Engineer: The target is an endonuclease/exonuclease/phosphatase domain-containing protein from Labedella.

Target sequence: MRILSYNLWHHRAASELRGLAELHDADVVCVQEAHADDLPRRLGDFELAATTSTGLLGLGVYVRPDRFAVTFHRAFRLKPGLHDLFLLRDTERLLAVRLVDRRTGERATVASFHAAPLTATNVLRRHQISAAHMLLAEVADGDPVVMIGDFNYPLFRSRLERVAALDGFSVTFSDEPTYRHTASLATHFDFLTSRGMRIDAVRTLPAGASDHRPILLDAAMASVVAEDADRRVRTV

Starting nanobody, numbered sequentially along the chain: QVQLVESGGGLVQVGGSLRLSCVVSGSVEDILLIGWYRQAPGKRREMVADIEIFGKANYAGSVKGRFTISRDNAKKTSYLQMNNVKPEDTGVYYCRLVDEFEYWGQGTQVTVSS

Predicted complex (target, then binder):
């Protein structure tokens, strides 16, 4: 399964989504900082499986409908920072989609995630991430799960990894920084957490119109590899 | 302990300029964000400007184009350059630092007179 994640920077990079998804042969597209009402229902062979409520910092998930059935989707509010209460009001920071592969019956939960920005503390962001992991564990009901998006967590990653491990999740970073400053300093804001999946690669794609770079995840479902290995081994 | 000390407040005439400084002392390894908030009499504290560890600056709409935030990581200091000040800029200006936790300064008074 190949997942593209892209923080669109207030929807500015939205026109790039189709081209990136086609060029990189994505199966799922997760977006952050979308204008939820302006997300098209179709991106070529992809359909919009879910979006958050109307807003300027929306989340979205696109899937290939010929490969995946969508059996569940839900947006979740997470604990707001003080500025979220005064400035934005949109606290839907997690969008979960449950998928079933139409050929194999394999199940996975994929989530688009956008943590509180750097105006919030790392303690708050870790609380949001852990709460998101607990919600996803419940939605997934033992199935493989991946949460991908903008974690806004540039430093102190060992504390994040420990919290994720207590939640039963692993943290995986892409090969190159995903956020660029005008001063040529760069970091990872965009990455993933997962449970019950084998992560084969995470690549940072070239910069576009966003202040974030897209990331591309190659993943295989660990439990399915053991049960139906002759057809799916070639994908892992 | 982490301490924030604001300076540079005072009286300024409408259309004038003022520069605020926030000096960070104590054991701070990395400053994820440092910024300025203000509180006018009878109003809630509001964001004015902040600057992230990698240099991205953000401004409230009411000050964009007039105020400039900067940070000097070597001196552990943030500056707020206030140009073309207006009466509505009057208030107590607080420095805020974010890392694992958040920290606040005690504030510096800015008064804009005509």
């Amino acid at each position: 399964m190949r997942i593209l994640s892209y923080n669109l920077w207030h929807h500015r990079a939205a026109s790039e989504l189709r081209g990136l998804a086609e060029l990189h042969d994505a199966d799922v597209v997760c977006v952050q900082e979308a204008h939820a009402d302006d997300l098209p229902r179709r991106l070529g062979d992809f359909e919009l499986a879910a979006t958050t409520s109307t807003g300027l910092l929306g989340l979205g998930v696109y899937v290939r409908p010929d490969r995946f059935a969508v059996t569940f989707h839900r947006a979740f509010r997470l604990k707001p920072g003080l500025h979220d209460l005064f400035l934005l009001r949109d606290t839907e920071r997690l969008l979960a989609v449950r998928l079933v592969d139409r050929r194999t019956g394999e199940r996975a939960t994929v989530a688009s995630f956008h943590a509180a920005p750097l105006t919030a503390t790392n303690v708050l962001r870790r609380h949001q991430i852990s709460a998101a992991h607990m919600l996803l564990a419940e939605v997934a009901d033992g199935d493989p799960v991946v949460m991908i998006g903008d974690f806004n967590y540039p430093l102190f990653r060992s504390r994040l990894e420990r919290v994720a491990a207590l939640d039963g999740f692993s943290v995986t970073f892409s090969d190159e920084p995903t956020y660029r400053h005008t001063a040529s300093l760069a970091t990872h804001f965009d990455f993933l957490t997962s449970r019950g999946m084998r992560i084969d690669a995470v690549r940072t794609l070239p910069a576009g119109a966003s202040d974030h770079r897209p990331i591309l995840l190659d993943a295989a479902m660990a439990s399915v590899v053991a049960e139906d290995a002759d057809r799916r081994v070639r994908t892992v | 302990q982490v301490q924030l000390v604001e300076s540079g407040g005072g009286l300024v005439q409408v259309g004038g300029s003022l520069r605020l400084s926030c000096v960070v002392s104590g054991s701070v390894e990395d400053i994820l964000l440092i910024g300025w908030y203000r509180q006018a009499p009878g109003k809630r504290r509001e964001m004015v400007a902040d600057i992230e560890i990698f240099g991205k600056a953000n401004y409230a709409g009411s000050v964009k184009g007039r105020f400039t935030i900067s940070r000097d990581n070597a001196k552990k200091t943030s500056y707020l350059q206030m140009n073309n000040v207006k009466p509505e800029d009057t208030g107590v200006y607080y420095c805020r630092l974010v890392d694992e936790f958040e920290y606040w300064g005690q504030g510096t008074q800015v008064t804009v007179s005509s």

Analyst: Every structure and binding outcome here comes from computation, not from experimental measurement.

Engineer: The first step swaps in L32R and K56Y on the binder. In CDR1, L32 rests against target L155; in CDR2, K56 forms a salt bridge with target D211. How does the variant stack up against the starting baseline on predicted binding?

Analyst: Behind it, with no reliable placement on the target. Arginine puts charge beside a hydrophobic residue and tyrosine gives up the salt bridge, so either could be responsible.

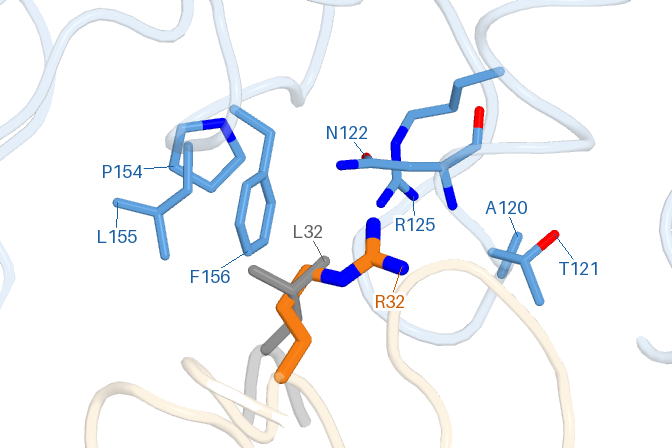
L32R near target R125, P154 and L155, with the old side chain gray, the new one orange and target residues blue. Only one of the repeated predictions is pictured each time, with dashes for its possible hydrogen bonds; some don't hold up in repeat predictions, and the text doesn't count them.

Engineer: Would L32V, R96M and F101V be expected to raise or lower binding? L32 meets target L155. In CDR3, R96 hydrogen-bonds to the backbone of target T119, and F101 grazes target T121 and V123.

Analyst: Lower it, most likely, and the pose is uncertain. Methionine's side chain cannot donate that hydrogen bond, and both valines have less reach than the residues they replace.

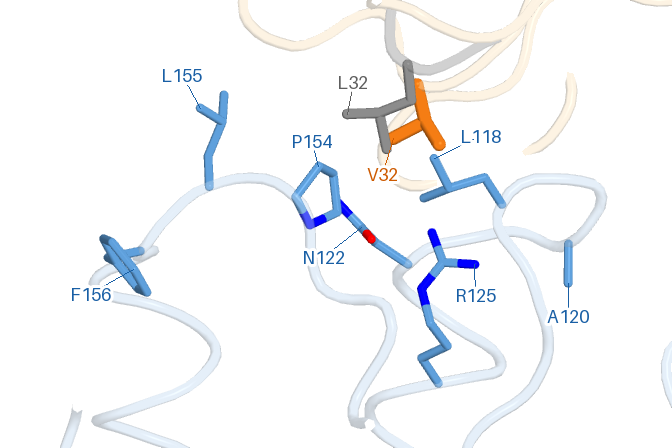
L32V with target L118, P154 and L155.

Engineer: Binder E52, in CDR2, lies against target L118, and D99, in CDR3, makes a backbone hydrogen bond with target N122. Do E52W and D99H leave predicted affinity intact?

Analyst: No, it drops, and no dependable pose emerges. Tryptophan may be too bulky beside L118, though histidine could also unsettle CDR3.

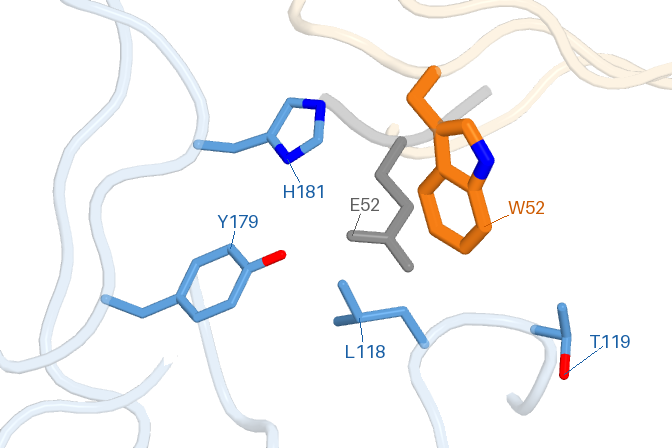
E52W with target L118, T119, Y179 and H181.

Engineer: Would L32Y, G55L and E102D disrupt modelled binding? Besides L32 on target L155, binder G55 brushes target H181 and E102 brushes target T121.

Analyst: Yes, it is disrupted, and the new contacts can't be trusted. Tyrosine may crowd the L155 patch, or CDR2 may need glycine's backbone freedom.

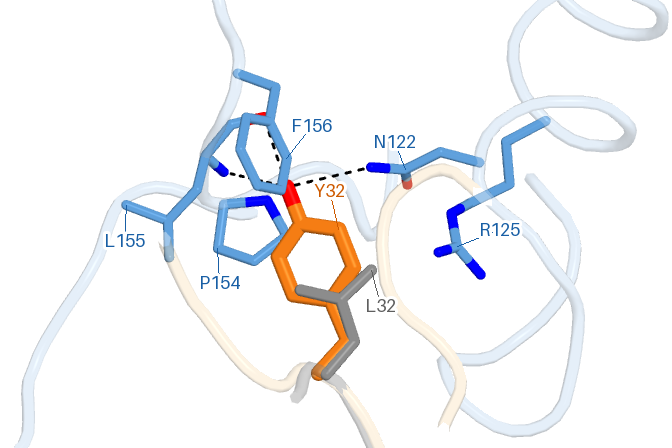
L32Y with target P154, L155 and F156.

Engineer: Now E52W comes with F54Y. E52 touches target L118, and F54 nestles among target P154, H181, L185 and T187. Where does this pair stand against the baseline?

Analyst: Behind it in predicted binding, without a settled pose. Both variants carrying W52 fall short, which casts suspicion on it, but tyrosine's hydroxyl might also fit poorly in a site that holds phenylalanine.

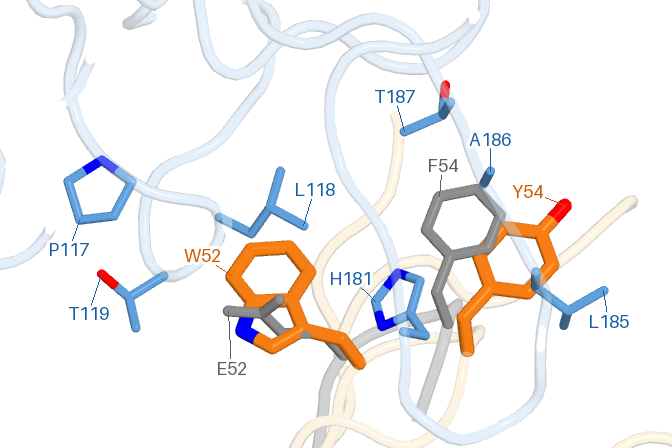
F54Y and E52W laid onto the earlier design's pose, with target L118, H181, L185 and T187.

Engineer: Binder F101 only skims target T121 and V123. Would F101I alone be expected to raise or lower binding?

Analyst: Raise it, most likely, so this becomes the baseline. Isoleucine skims the same residues, and the contacts don't explain the gain.

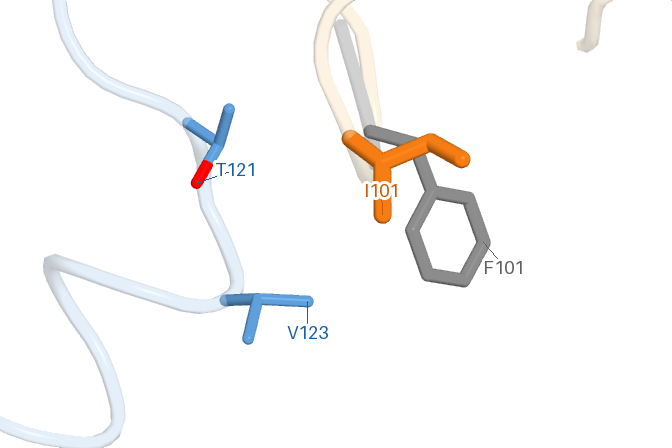
F101I with target T121 and V123.

Engineer: Binder L33, in CDR1, sits against target L118 and T119, while I101 has those light contacts with T121 and V123. Does predicted affinity survive L33I with I101V?

Analyst: No, it drops sharply, and the pose becomes unreliable. Isoleucine branches closer to the backbone than leucine, which may spoil the fit at 33, but shortening 101 could matter too.

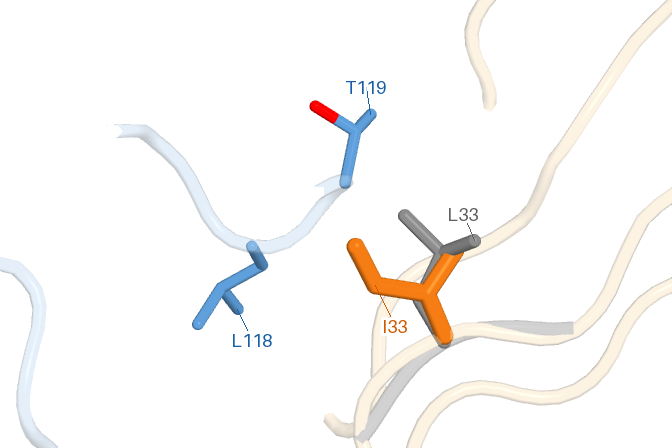
L33I laid onto the earlier design's pose, with target L118 and T119.

Engineer: Would I53V disrupt modelled binding? This CDR2 isoleucine makes only glancing contact with target L155.

Analyst: Yes, binding suffers, and the binder has no clear placement. Such a faint contact hardly explains it; perhaps the lost methyl group helps support the loop.

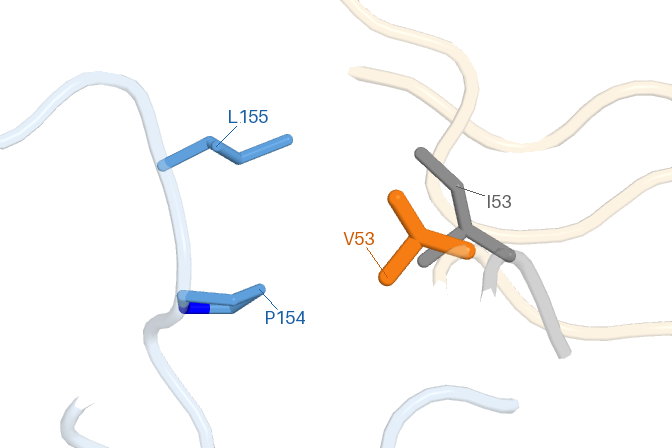
I53V with target P154 and L155.

Engineer: Next are K56E and D99S. K56 pairs with target D211, and in this baseline D99 only brushes target T121, N122 and F156. How does the variant compare?

Analyst: It comes out ahead in predicted binding, and both swaps carry forward. E56 hydrogen-bonds to target Y179, despite sitting near the like charge of D211. S99 makes a backbone hydrogen bond with N122, and binder E100 gains a hydrogen bond there too, while L33 loses its contact with target L118. The new bonds may outweigh the lost salt bridge, though neither swap can take the credit alone.

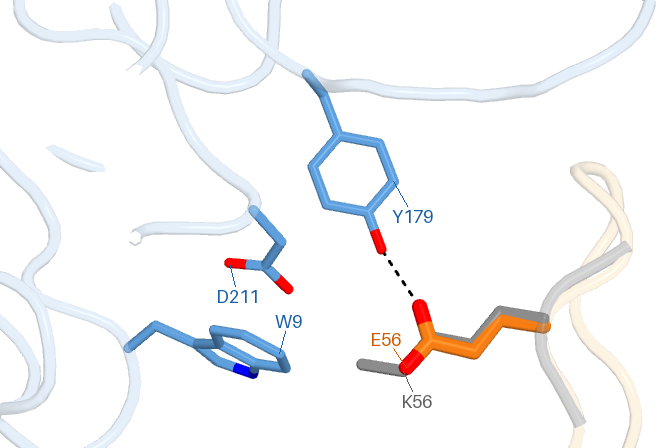
K56E with target W9, Y179 and D211.

Engineer: In CDR1, E29 leans on target F156 and forms a salt bridge with target R159; D30 lies against target L155 and F156. Would E29V with D30W be expected to raise or lower binding?

Analyst: Lower it by a wide margin, with no trustworthy pose. Valine cannot pair with R159, and tryptophan may overfill the space next door.

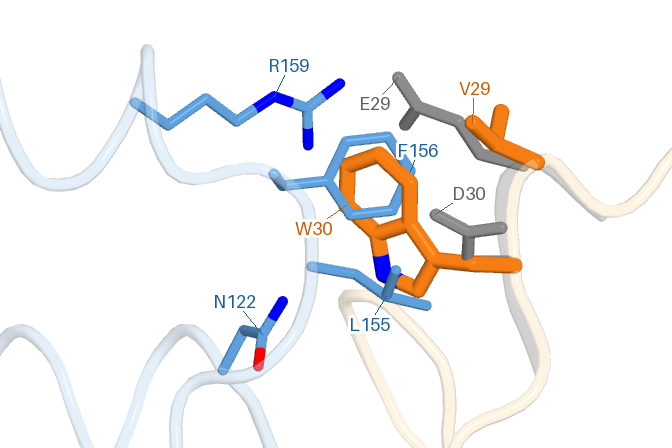
D30W and E29V laid onto the earlier design's pose, with target L155, F156 and R159.

Engineer: Binder V28, in CDR1, has no lasting contact with the target. Does V28I leave predicted affinity intact?

Analyst: Yes, it is about the same, and the baseline keeps valine. Isoleucine makes no lasting contact either, which probably explains the indifference.

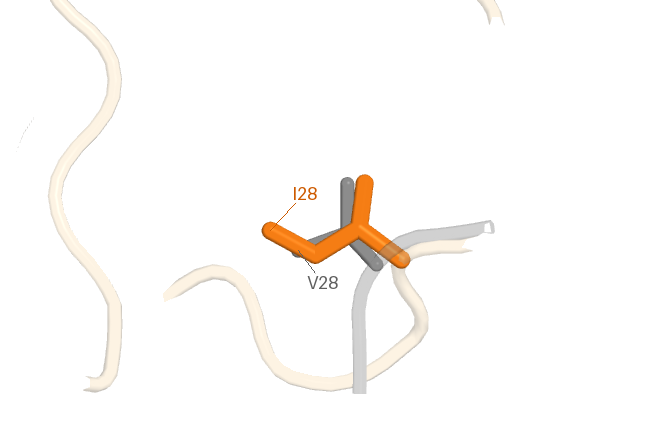
V28I, with no target residue close enough to draw.

Engineer: Would L32Q and S99N disrupt modelled binding? L32 now lightly touches target L118, N122, R125 and L155, and S99 has its backbone bond to N122.

Analyst: Yes, severely, leaving no credible pose. Every replacement of L32 so far accompanies a loss, suggesting that leucine's shape and hydrophobicity suit this spot. Each comes with other swaps, though, and here asparagine could be distorting CDR3.

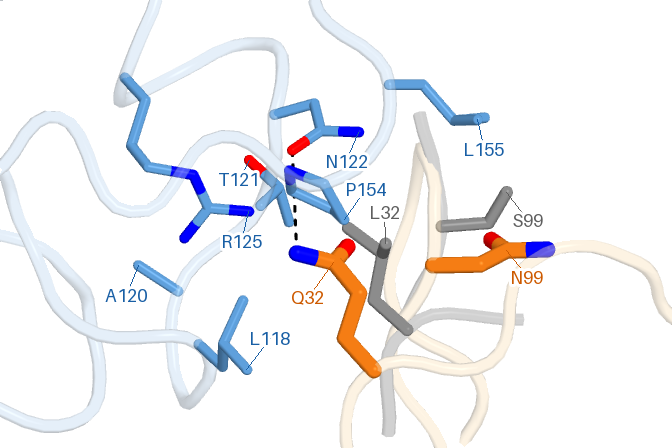
L32Q and S99N with target L118, N122, P154 and L155.

Engineer: Take D30G, E52T and I101S together. D30 contacts target L155 and F156, E52 contacts L118, and I101 grazes T121 and V123. How do they stack up against the baseline?

Analyst: Ahead of it on predicted binding, so all three are kept. G30 only brushes its neighbors, T52 still meets L118, and S101 grazes just T121. Binder E56 now also rests against target Y179, while F54 leaves target P154. Removing acidic groups from beside hydrophobic residues may help, but the individual effects can't be separated.

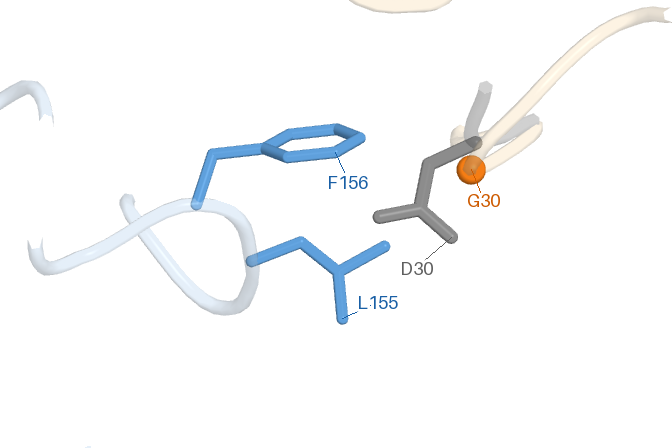
D30G with target L155 and F156.

Engineer: V28 still has no stable target contact, and S101 just reaches target T121. Would V28I with S101I be expected to raise or lower binding?

Analyst: Raise it, most likely, and both join the baseline. I28 remains without a partner, while I101 regains light contact with target V123. Since V28I alone is neutral on an earlier baseline, isoleucine at 101 is the likelier contributor, perhaps through its hydrophobic reach, though such slight contact is thin evidence.

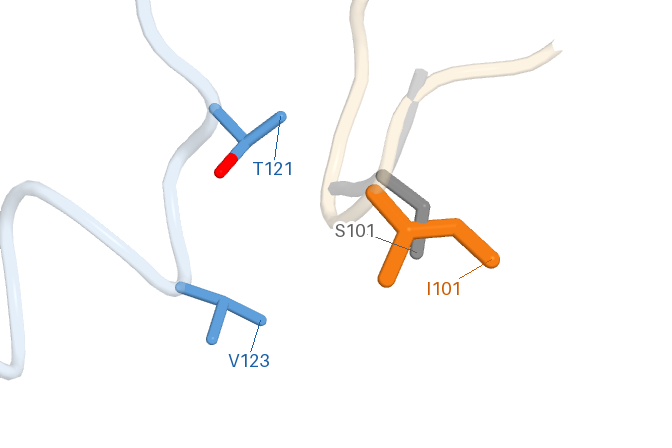
S101I with target T121 and V123.

Engineer: R96 lies against target L82 and hydrogen-bonds to the T119 backbone; S99 bonds to the N122 backbone. Do R96G and S99R preserve predicted affinity?

Analyst: No, it falls steeply, and the placement is unresolved. Glycine removes the side chain that makes R96's contacts. Arginine at 99 also adds bulk and positive charge near target R159, which could compound the loss.

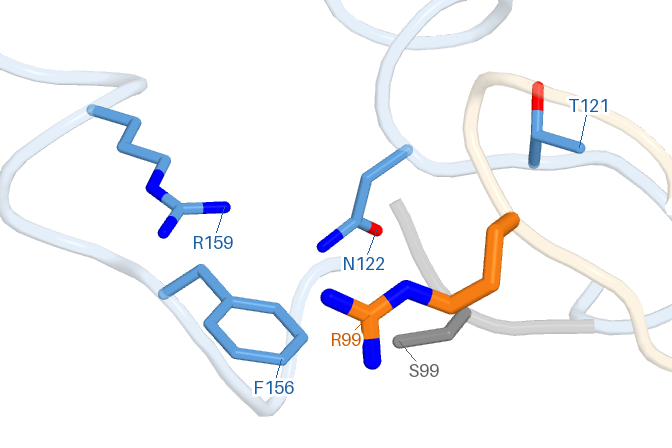
S99R laid onto the earlier design's pose, with target T121, N122, F156 and R159.

Engineer: Would G30D, E56K and E100D disrupt modelled binding? G30 brushes target L155 and F156, and E56 hydrogen-bonds to and rests on Y179. E100 forms salt bridges with target R126 and R159, hydrogen-bonds to N122 and the V123 backbone, and lies against N122, F156 and R159.

Analyst: Yes, heavily. D30 contacts L155, but K56 only grazes target Y179, H181 and D211, and binder L32 loses target P154. D100 keeps the salt bridges, yet holds N122 only through the backbone. Retaining charge pairs appears insufficient here; the weakened contacts with Y179 and N122 are both plausible causes.

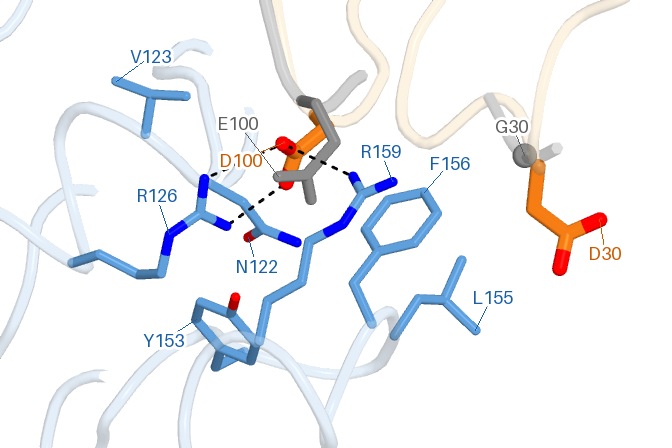
E100D and G30D with target N122, R126, L155 and R159.

Engineer: What about R96A alone, at the arginine that touches target L82 and bonds to the T119 backbone? How does it compare with the baseline?

Analyst: Far behind in predicted binding. Alanine makes no sustained target contact. Framework Y37 of the binder also loses its contact with target L82 and its hydrogen bond to H83, and L32 loses P154. This single swap suggests that arginine's length and hydrogen bonding hold the surrounding interface in place, consistent with the losses involving methionine and glycine.

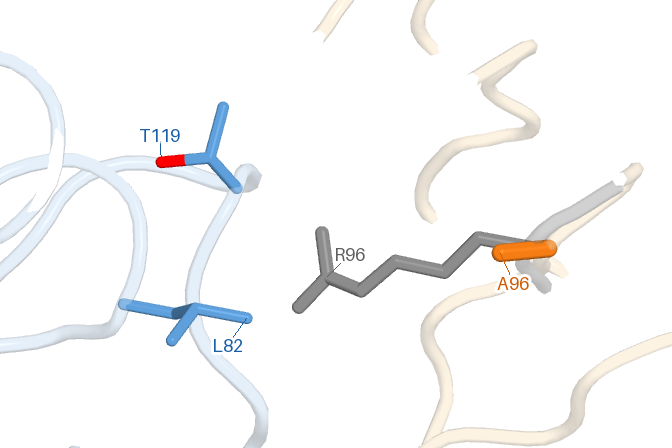
R96A with target L82 and T119.

Engineer: Which design is best overall?

Analyst: The baseline carrying V28I, D30G, E52T, K56E, D99S and F101I. It is predicted to bind far better than the start, with moderate confidence in the modelled interface.

Final sequence: QVQLVESGGGLVQVGGSLRLSCVVSGSIEGILLIGWYRQAPGKRREMVADITIFGEANYAGSVKGRFTISRDNAKKTSYLQMNNVKPEDTGVYYCRLVSEIEYWGQGTQVTVSS

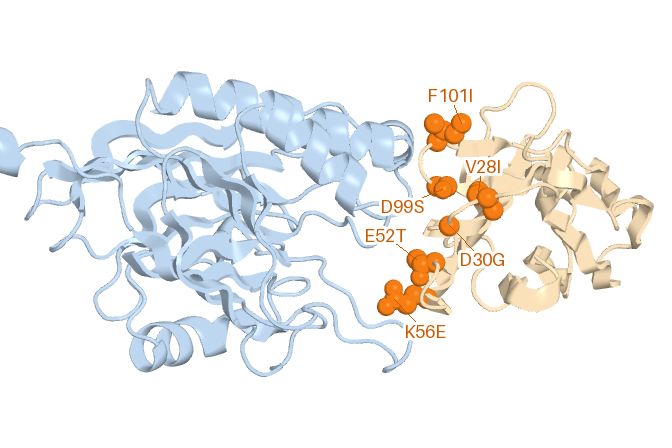
The whole final complex, with the target pale blue, the binder pale orange and side chains that differ from the start as orange spheres.

Engineer: What does this target want from a binder?

Analyst: The predictions favor arginine at binder 96, reaching target L82 and the T119 backbone, with Y37 and M47 meeting target H83 nearby. They favor glutamates at binder 29 and 100 facing target R159, with E100 also engaging R126 and N122. Serine at 99 accompanies backbone bonding to N122, and glutamate at 56 bonds to target Y179.

For hydrophobic contact, they favor binder L32 against target P154 and L155, L33 against L118 and T119, V98 against T121, and F54 among L118, Y179, H181, L185, T187 and F189. Small residues appear to suit binder 30 and 52, and isoleucine suits 53 and 101.

The clearest things to avoid are truncating R96 and shortening I53. Tryptophan at 30 or 52, replacing either CDR1 leucine, and larger residues at 99 also look unfavorable, though that evidence comes only from combined swaps.